Designing a nanobody against archease

The target was archease from an unclassified member of the candidate division Zixibacteria, possibly a single domain of the protein: MKSGYKYLDEIAPADQAFEAWGNTLEELFSSCAKATFEVVTDLSKVEPGESIPLKIEAETLEELLYLFLSEIIYLKDTERSLFNKFDLRIEAGKEFRLSGKVSGEKIDSEKHVLKTDVKAVTYHQFQVKKRKDGYYARVVLDL

The starting nanobody was: EVQLVESGGGLVQAGGSLRLSCVASGINIEYNAMAWYRQPPGNERDWVATILGRITRYADSVKGRFTVSRDNAKNTLYLQMNSLEPEDTATYYCWDHRYGIWGQGTLVTVSS

Here is the predicted structure of the unmutated complex.
């Protein structure tokens, strides 16, 4: 199965929902991150020139994804950066651990097309599911 | 409505310690990026530290001296400040990234 995401049309104007999928947790998380940042910008115009390391721990998979998306939105705002590459390692056990890096570049108004800002990820209808053929998530973003 | 209330500021001698608290209501701080900023007299507000889940980040000027932490049961953010220097004199604010809400601030004065 090829990893990916699709936007859902049935939400309020101040929100954006998507579904995402992947064969591995790393692919699922990358799909969710790309879905999030494609709301903000045209990802084809972002180059992965600089990297920021990540280390995140959580008790559940849902919490891990929530914190991951929250962290990259936080970094977008505080580093004034856009990210398009996500090199992640996820270890599932008694607790969940994510390590790796996110890569992108500083916002450049002459290069990047800025679409819609993303303020936060929400727990509204938040789901992460293991299915026989991979992993799936539903996420609602607060714009 | 989201409300953040800082406390624990005061006068302390250089080399001393203080612990600041920020009690939150209207949000669950466990799931939000929460930060401390400070505003020295006559200067702009500077970032100090951030916590999100177990992720912590610090400004270079406070690394090794300050520790940000959280008590989820009390919905309270803390800043432990050790080895204080006169340059740490400022009004300290807590901040919530999701809603952009600031507290009222608590004054820390470090005397030489």
């Amino acid at each position: 199965m090829k990893s990916g995401y699709k936007y859902l049309d049935e939400i309020a104007p101040a929100d954006q929902a998507f579904e995402a999928w992947g064969n591995t947790l790393e692919e699922l998380f990358s799909s969710c991150a790309k879905a999030t940042f494609e709301v903000v910008t045209d990802l084809s115009k972002v180059e992965p020139g600089e990297s920021i390391p990540l280390k995140i721990e959580a008790e559940t998979l849902e919490e891990l994804l929530y914190l991951f998306l929250s962290e990259i939105i936080y970094l977008k705002d505080t580093e004034r950066s856009l990210f398009n590459k996500f090199d992640l390692r996820i270890e599932a056990g008694k607790e969940f651990r994510l390590s790796g890096k996110v890569s992108g570049e500083k916002i450049d108004s002459e290069k990047h097309v800025l679409k819609t800002d993303v303020k936060a990820v929400t727990y509204h209808q938040f789901q992460v599911k293991k299915r026989k053929d991979g992993y799936y998530a539903r996420v609602v973003l607060d714009l | 409505e989201v409300q953040l209330v800082e406390s624990g500021g005061g006068l302390v001698q250089a080399g001393g310690s203080l612990r600041l608290s920020c009690v939150a209501s209207g949000i669950n701080i466990e799931y939000n990026a929460m930060a401390w900023y400070r505003q020295p007299p006559g200067n702009e507000r500077d970032w100090v530290a951030t916590i999100l889940g177990r992720i912590t980040r610090y400004a270079d000027s406070v690394k090794g001296r300050f520790t940000v932490s959280r008590d989820n049961a009390k919905n309270t953010l803390y800043l432990q400040m050790n080895s204080l220097e006169p340059e740490d004199t400022a009004t300290y604010y807590c901040w919530d990234h999701r809603y952009g809400i600031w507290g009222q601030g608590t004054l820390v004065t470090v005397s030489s």

All structures and binding effects described here were computed, and none was measured in an experiment. Residues are numbered sequentially along each chain, without an antibody numbering scheme.

The site centred on a helical stretch of the target, from Y66 to T78, where the hydrophobic surfaces of L67, I73 and Y74 lay alongside the acidic E71 and D77. Strands supplied I52 to A58, as well as K119, A120 and D142. In the starting model, the nanobody met this surface with Y31 and A33 from its CDR1 loop, T50, L52, R54, I55 and R57 from CDR2, and H97 and R98 from CDR3. Each mutant was made from, and compared with, the best nanobody so far, called the parent.

The first mutant, T50S in CDR2, ranked far worse than the starting design and was dropped. Threonine had hydrogen-bonded to the target's Y74 and rested against it, and serine still did both. The missing methyl group may have helped fill the interface or steady the hydroxyl, but the contacts alone did not explain so large a loss.

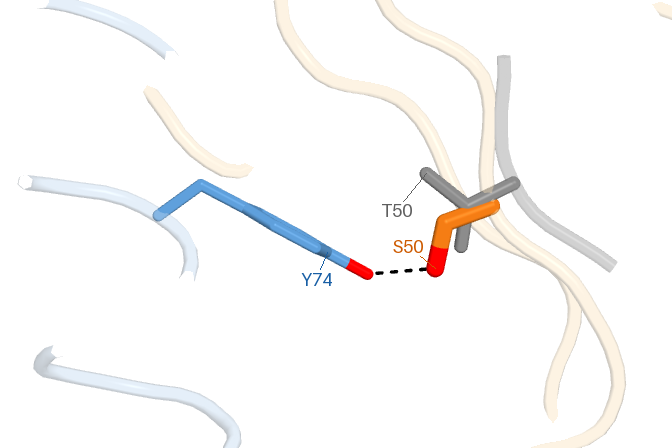
T50S beside target Y74, with the old side chain in gray, the new one in orange and the target residue in blue. Each close-up shows one of several predicted models, with close polar atoms joined by dashes; some don't hold up in repeat predictions, and the text doesn't count them.

E30P, in CDR1, ranked about level with the parent, which stayed in place. Neither glutamate nor proline made a lasting contact with the target. Removing a charge and restricting the backbone is a substantial chemical change, so the result suggested that little depended on this side chain.

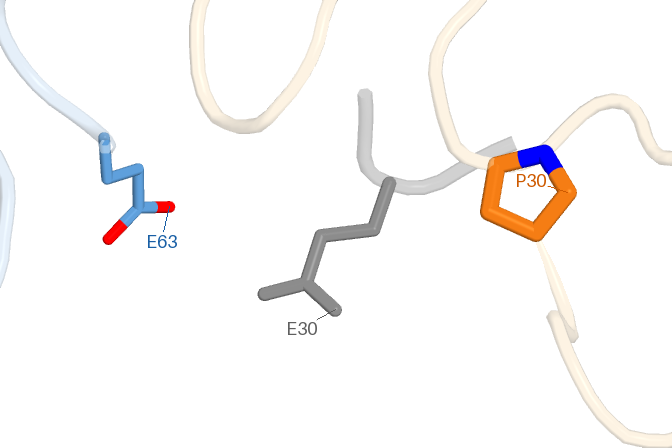
E30P, shown with target E63.

In CDR3, H97E brought a large predicted loss. Histidine had lain against the target's I73 and Y74 while hydrogen-bonding to D77, whereas the mutant could not be placed reliably on the target. Glutamate has no ring to offer, and its negative charge would probably be unwelcome next to D77.

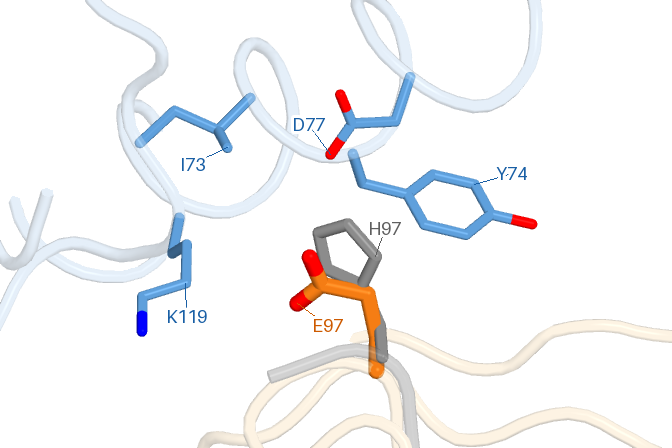
H97E overlaid on the parent's pose, with target I73, Y74, D77 and K119.

The CDR2 mutant R57W was expected to be a much weaker binder. Arginine had formed a salt bridge with E71 on the target helix, and with tryptophan no convincing binding arrangement emerged. A bulky, neutral ring cannot balance the charge of a carboxylate, which may account for the result.

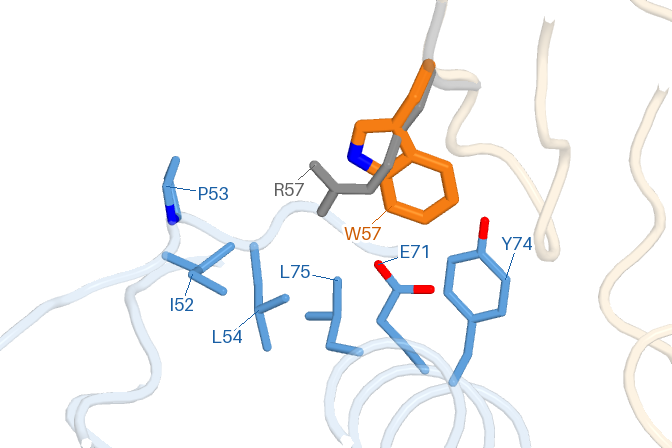
R57W overlaid on the parent's pose, with target residues including P53, L54 and E71.

Y31M, in CDR1, gave a predicted gain and became the new parent. Tyrosine had touched the target's E63, Y66 and Y123. Methionine stayed against Y66 and Y123 but exchanged the acidic E63 for the hydrophobic L67. Its flexible, nonpolar chain plausibly settled among these aromatic and aliphatic neighbours more easily than a rigid ring did.

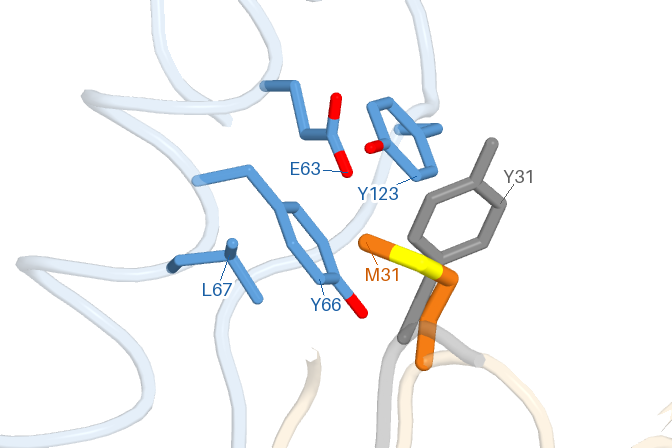
Y31M among target E63, Y66, L67 and Y123.

With M31 carried forward, H97F ranked far worse. In this parent, the CDR3 histidine nestled against the target's I73, Y74 and D77 and kept its hydrogen bond to D77. The mutant yielded no dependable model of the complex. Phenylalanine preserves a flat ring but lacks histidine's nitrogens, so aromatic character alone seemed insufficient here.

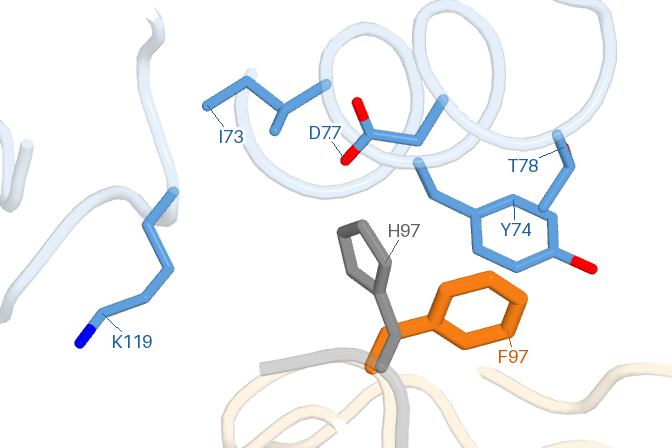
H97F placed on the parent's pose, with target residues including I73, Y74 and D77.

R98K, one residue along in CDR3, left the ranking essentially unchanged and was not adopted. Lysine leaned on the target's A120 just as arginine had. Both carry a positive charge at the end of a long chain, and neither formed a salt bridge, so arginine's particular head group apparently added little.

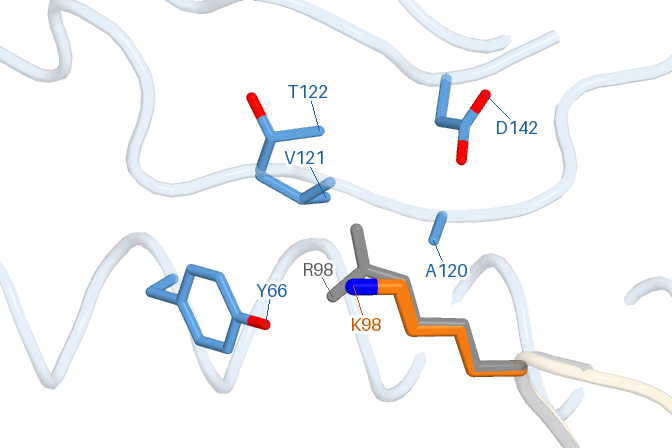
R98K near target Y66, A120, V121, T122 and D142.

A large predicted loss followed H97W. Histidine's fit against the target's I73, Y74 and D77 gave way to an uncertain placement of the whole nanobody. Tryptophan can donate a hydrogen bond, but its double ring is much larger and holds the donor in a different place, perhaps too far from D77 or at the cost of crowding the helix.

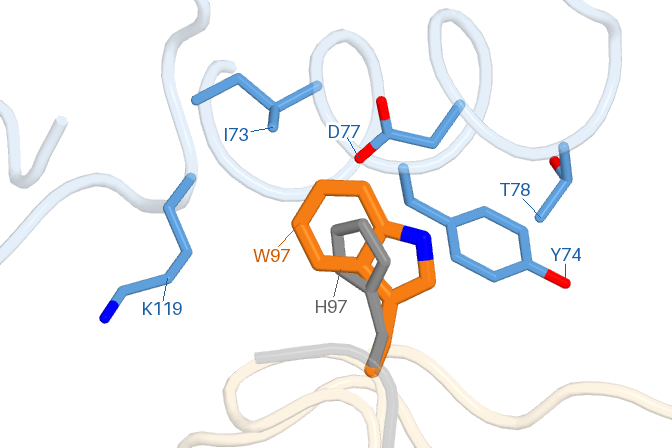
H97W superimposed on the parent's pose, with target I73, Y74, D77, T78 and K119.

T50S was tried again, now alongside M31, and ranked worse than the parent. Serine once more retained threonine's hydrogen bond and packing with the target's Y74. Elsewhere, however, the nanobody's M31 lost touch with the target's Y123. This hinted that trimming a methyl group in CDR2 could alter how CDR1 sat, even when the local contacts looked intact.

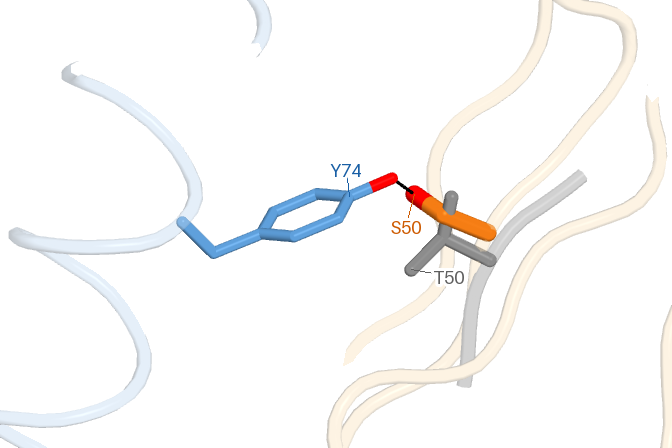
T50S in the M31 background, beside target Y74.

For R57M, the prediction was a much weaker binder. The salt bridge to the target's E71 disappeared, and the nanobody took up a different pose, with methionine against the target's I107. Methionine has much of arginine's length and flexibility without its charge, which suggested that the charge helped to hold the original orientation.

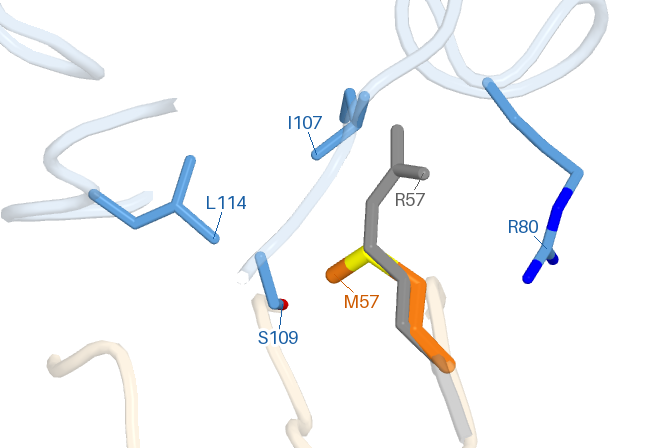
R57M with the parent laid onto the mutant's pose, near target R80, I107, S109 and L114.

I55H, also in CDR2, ranked far worse. Isoleucine had fitted against the target's I56 and E71, bridging strand and helix. Histidine gave up that packing and instead hydrogen-bonded to the backbone of the target's K55. The new bond probably could not repay the lost nonpolar contact, since polar groups must shed their bonds to water before pairing with each other.

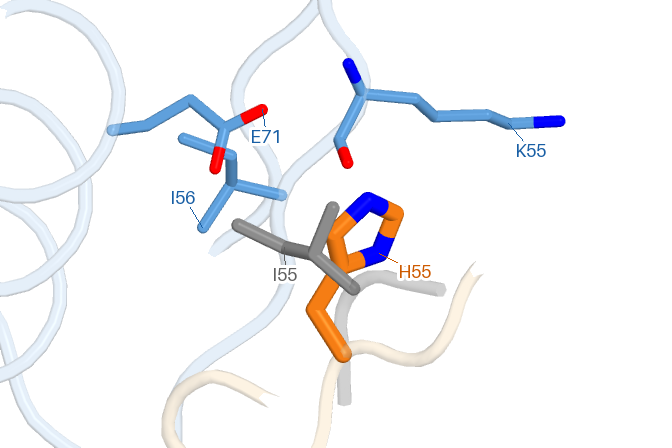
I55H with target K55, I56 and E71.

The CDR2 mutation L52T produced a steep predicted loss. Leucine had covered L67, S70 and E71 on the target helix, while the threonine mutant had no well-defined position on the target. Being shorter and more polar, threonine was probably unable to cover the same patch.

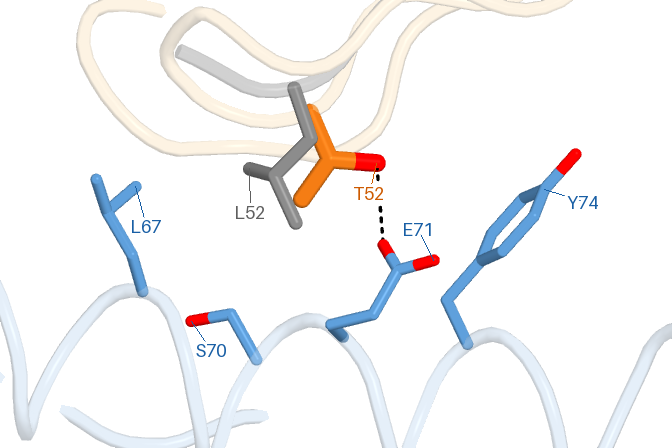
L52T beside target L67, S70, E71 and Y74.

R98Y was expected to be a stronger binder, and it joined Y31M in the parent. Where arginine had contacted only the target's A120, tyrosine lay against both K119 and A120 and hydrogen-bonded to D142. A broad ring tipped with a hydroxyl seemed to suit these strands, offering packing and a polar link that neither arginine nor lysine had made.

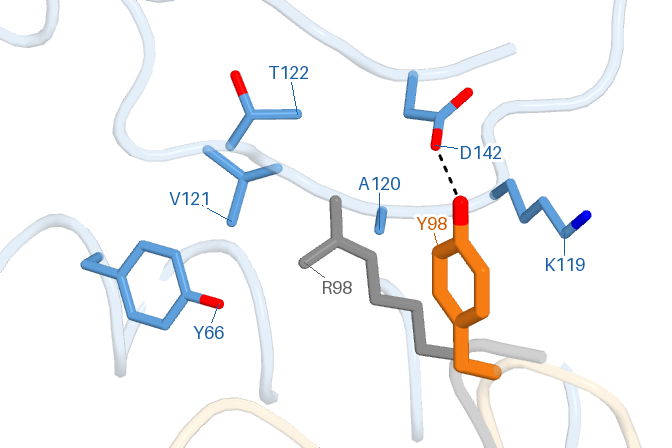
R98Y with target residues including K119, A120 and D142.

Changing that tyrosine to aspartate, Y98D, ranked far worse than the new parent. The mutant could not be positioned with any certainty, leaving no clear counterpart to the ring's contacts with the target's K119, A120 and D142. Aspartate is much shorter than tyrosine, arginine or lysine, and its charge may have been repelled by D142 despite the nearby K119.

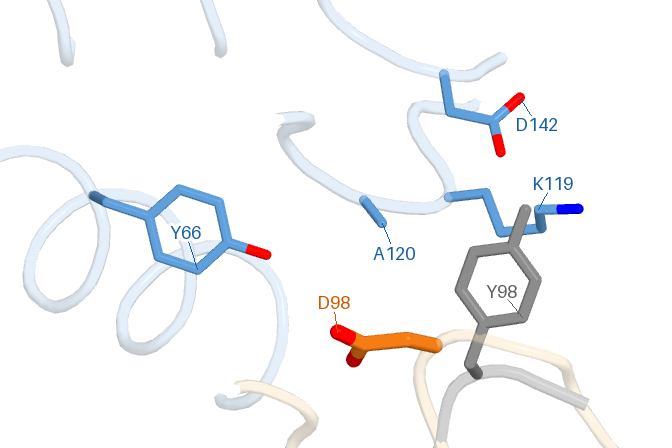
Y98D near target Y66, K119, A120 and D142.

Back in CDR2, I55P led to a large predicted loss. In place of isoleucine's packing against the target's I56 and E71, there was no trustworthy interface to inspect. Proline is nonpolar, but its side chain curls back onto the backbone, so it may have fallen short of those residues or distorted the loop.

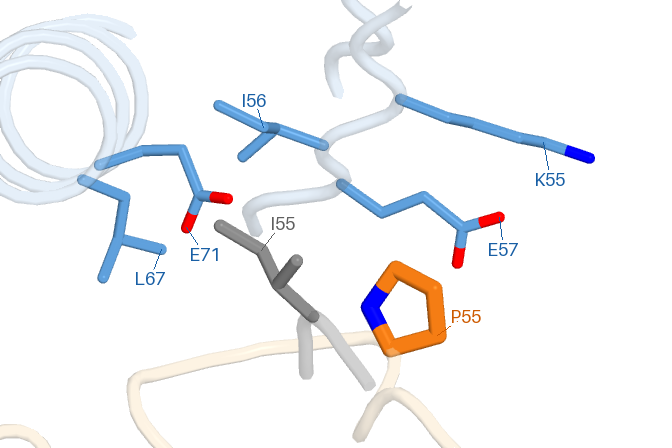
I55P with target K55, I56, E57, L67 and E71.

R57V ranked much worse than the parent. By this stage, arginine was hydrogen-bonding to the backbone of the target's P53 as well as pairing with E71. Valine's short hydrocarbon side chain can do neither, and the mutant's binding mode was unresolved. Together with tryptophan and methionine, it pointed to a need for a positive group with a long reach.

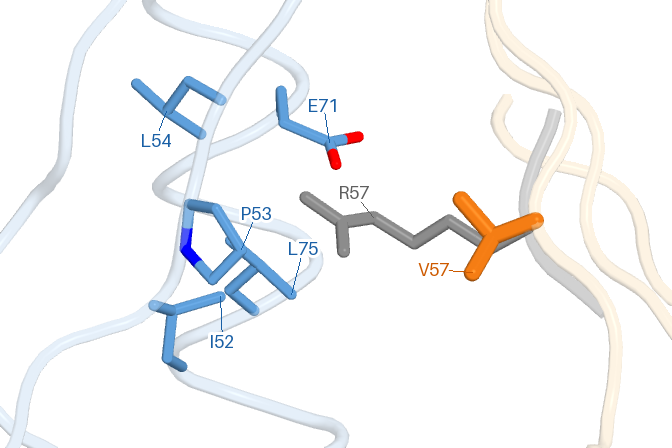
R57V overlaid on the parent's pose, with target I52, P53, L54, E71 and L75.

The H97Y mutant was expected to bind far more weakly. It found no reliable seat on the target, whereas histidine had packed with I73, Y74 and D77 and bonded to D77. Tyrosine's hydroxyl extends well beyond histidine's nitrogens and may have overshot that partner. The side chain favored at nanobody position 98 was thus disfavored right next door.

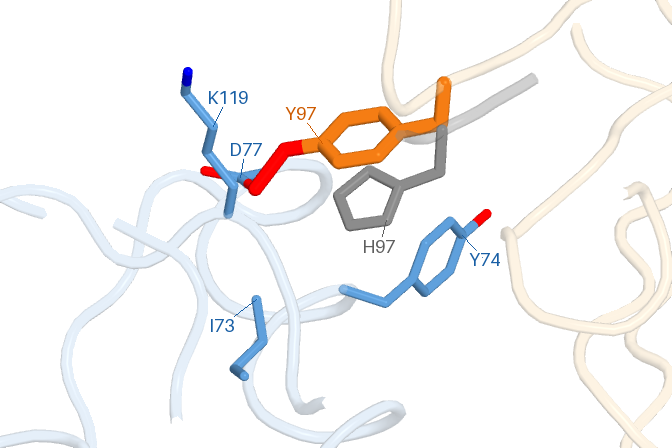
H97Y beside target I73, Y74, D77 and K119.

With I55W, the predicted loss was large, and the parent was retained. Isoleucine had tucked against the target's I56 and E71, but the tryptophan complex was too uncertain to interpret. The double ring was probably too bulky for the space between strand and helix. Taken with histidine and proline, this suggested that shape mattered here as well as hydrophobicity.

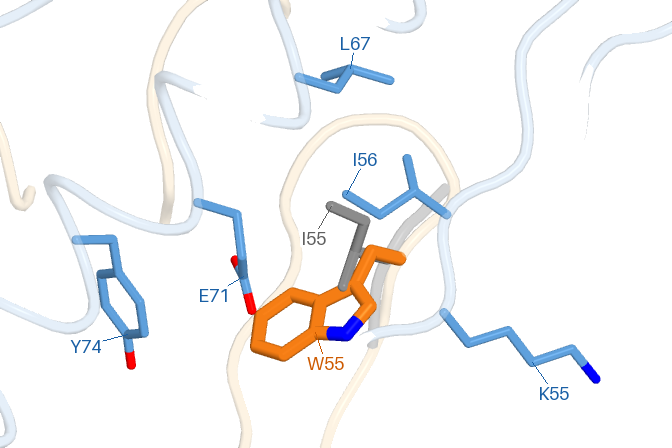
I55W placed on the parent's pose, with target K55, I56, L67, E71 and Y74.

The best design overall carried Y31M and Y98 in place of R98. It ranked far better than the starting nanobody, and its interface was predicted with confidence. Its sequence was: EVQLVESGGGLVQAGGSLRLSCVASGINIEMNAMAWYRQPPGNERDWVATILGRITRYADSVKGRFTVSRDNAKNTLYLQMNSLEPEDTATYYCWDHYYGIWGQGTLVTVSS

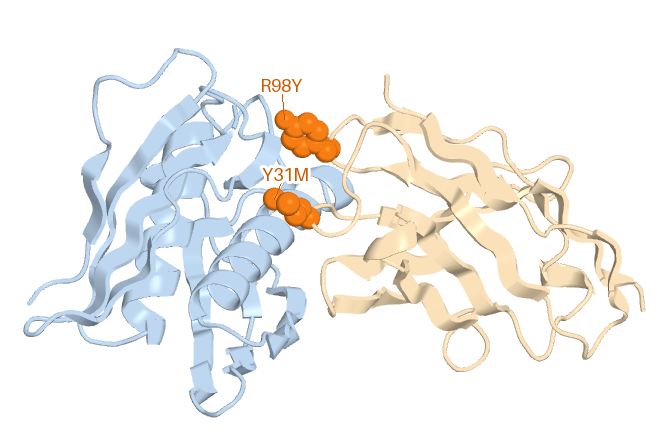
The whole final complex, with the target in pale blue, the nanobody in pale orange and the side chains changed by Y31M and R98Y as orange spheres.

Against this target, the predictions favored a close match to the helix. On the nanobody, that meant histidine at 97, compact enough to lie against I73 and Y74 while bonding to D77, and arginine at 57 to reach E71 and the P53 backbone. It also meant branched hydrophobic side chains, with leucine at 52 over L67, S70 and E71 and isoleucine at 55 between I56 and E71. Threonine was preferred to serine at 50, against Y74. The final model also set the nanobody's A33 against Y74, R54 against E57 and in a salt bridge with E95, and W95 against T78, though none of these positions was varied.

The predicted gains came at nanobody positions 31 and 98. Position 31 favored a flexible, nonpolar methionine, which in the final model lay against the target's Y66 and Y123 and hydrogen-bonded to Y66 through its own backbone. Position 98 favored tyrosine, with a ring for K119 and A120 and a hydrogen bond for D142. The predictions argued against acidic residues at 97 or 98, larger rings at 97, neutral replacements at 57, shorter side chains at 50 or 52, and polar, bulky or backbone-restricting residues at 55.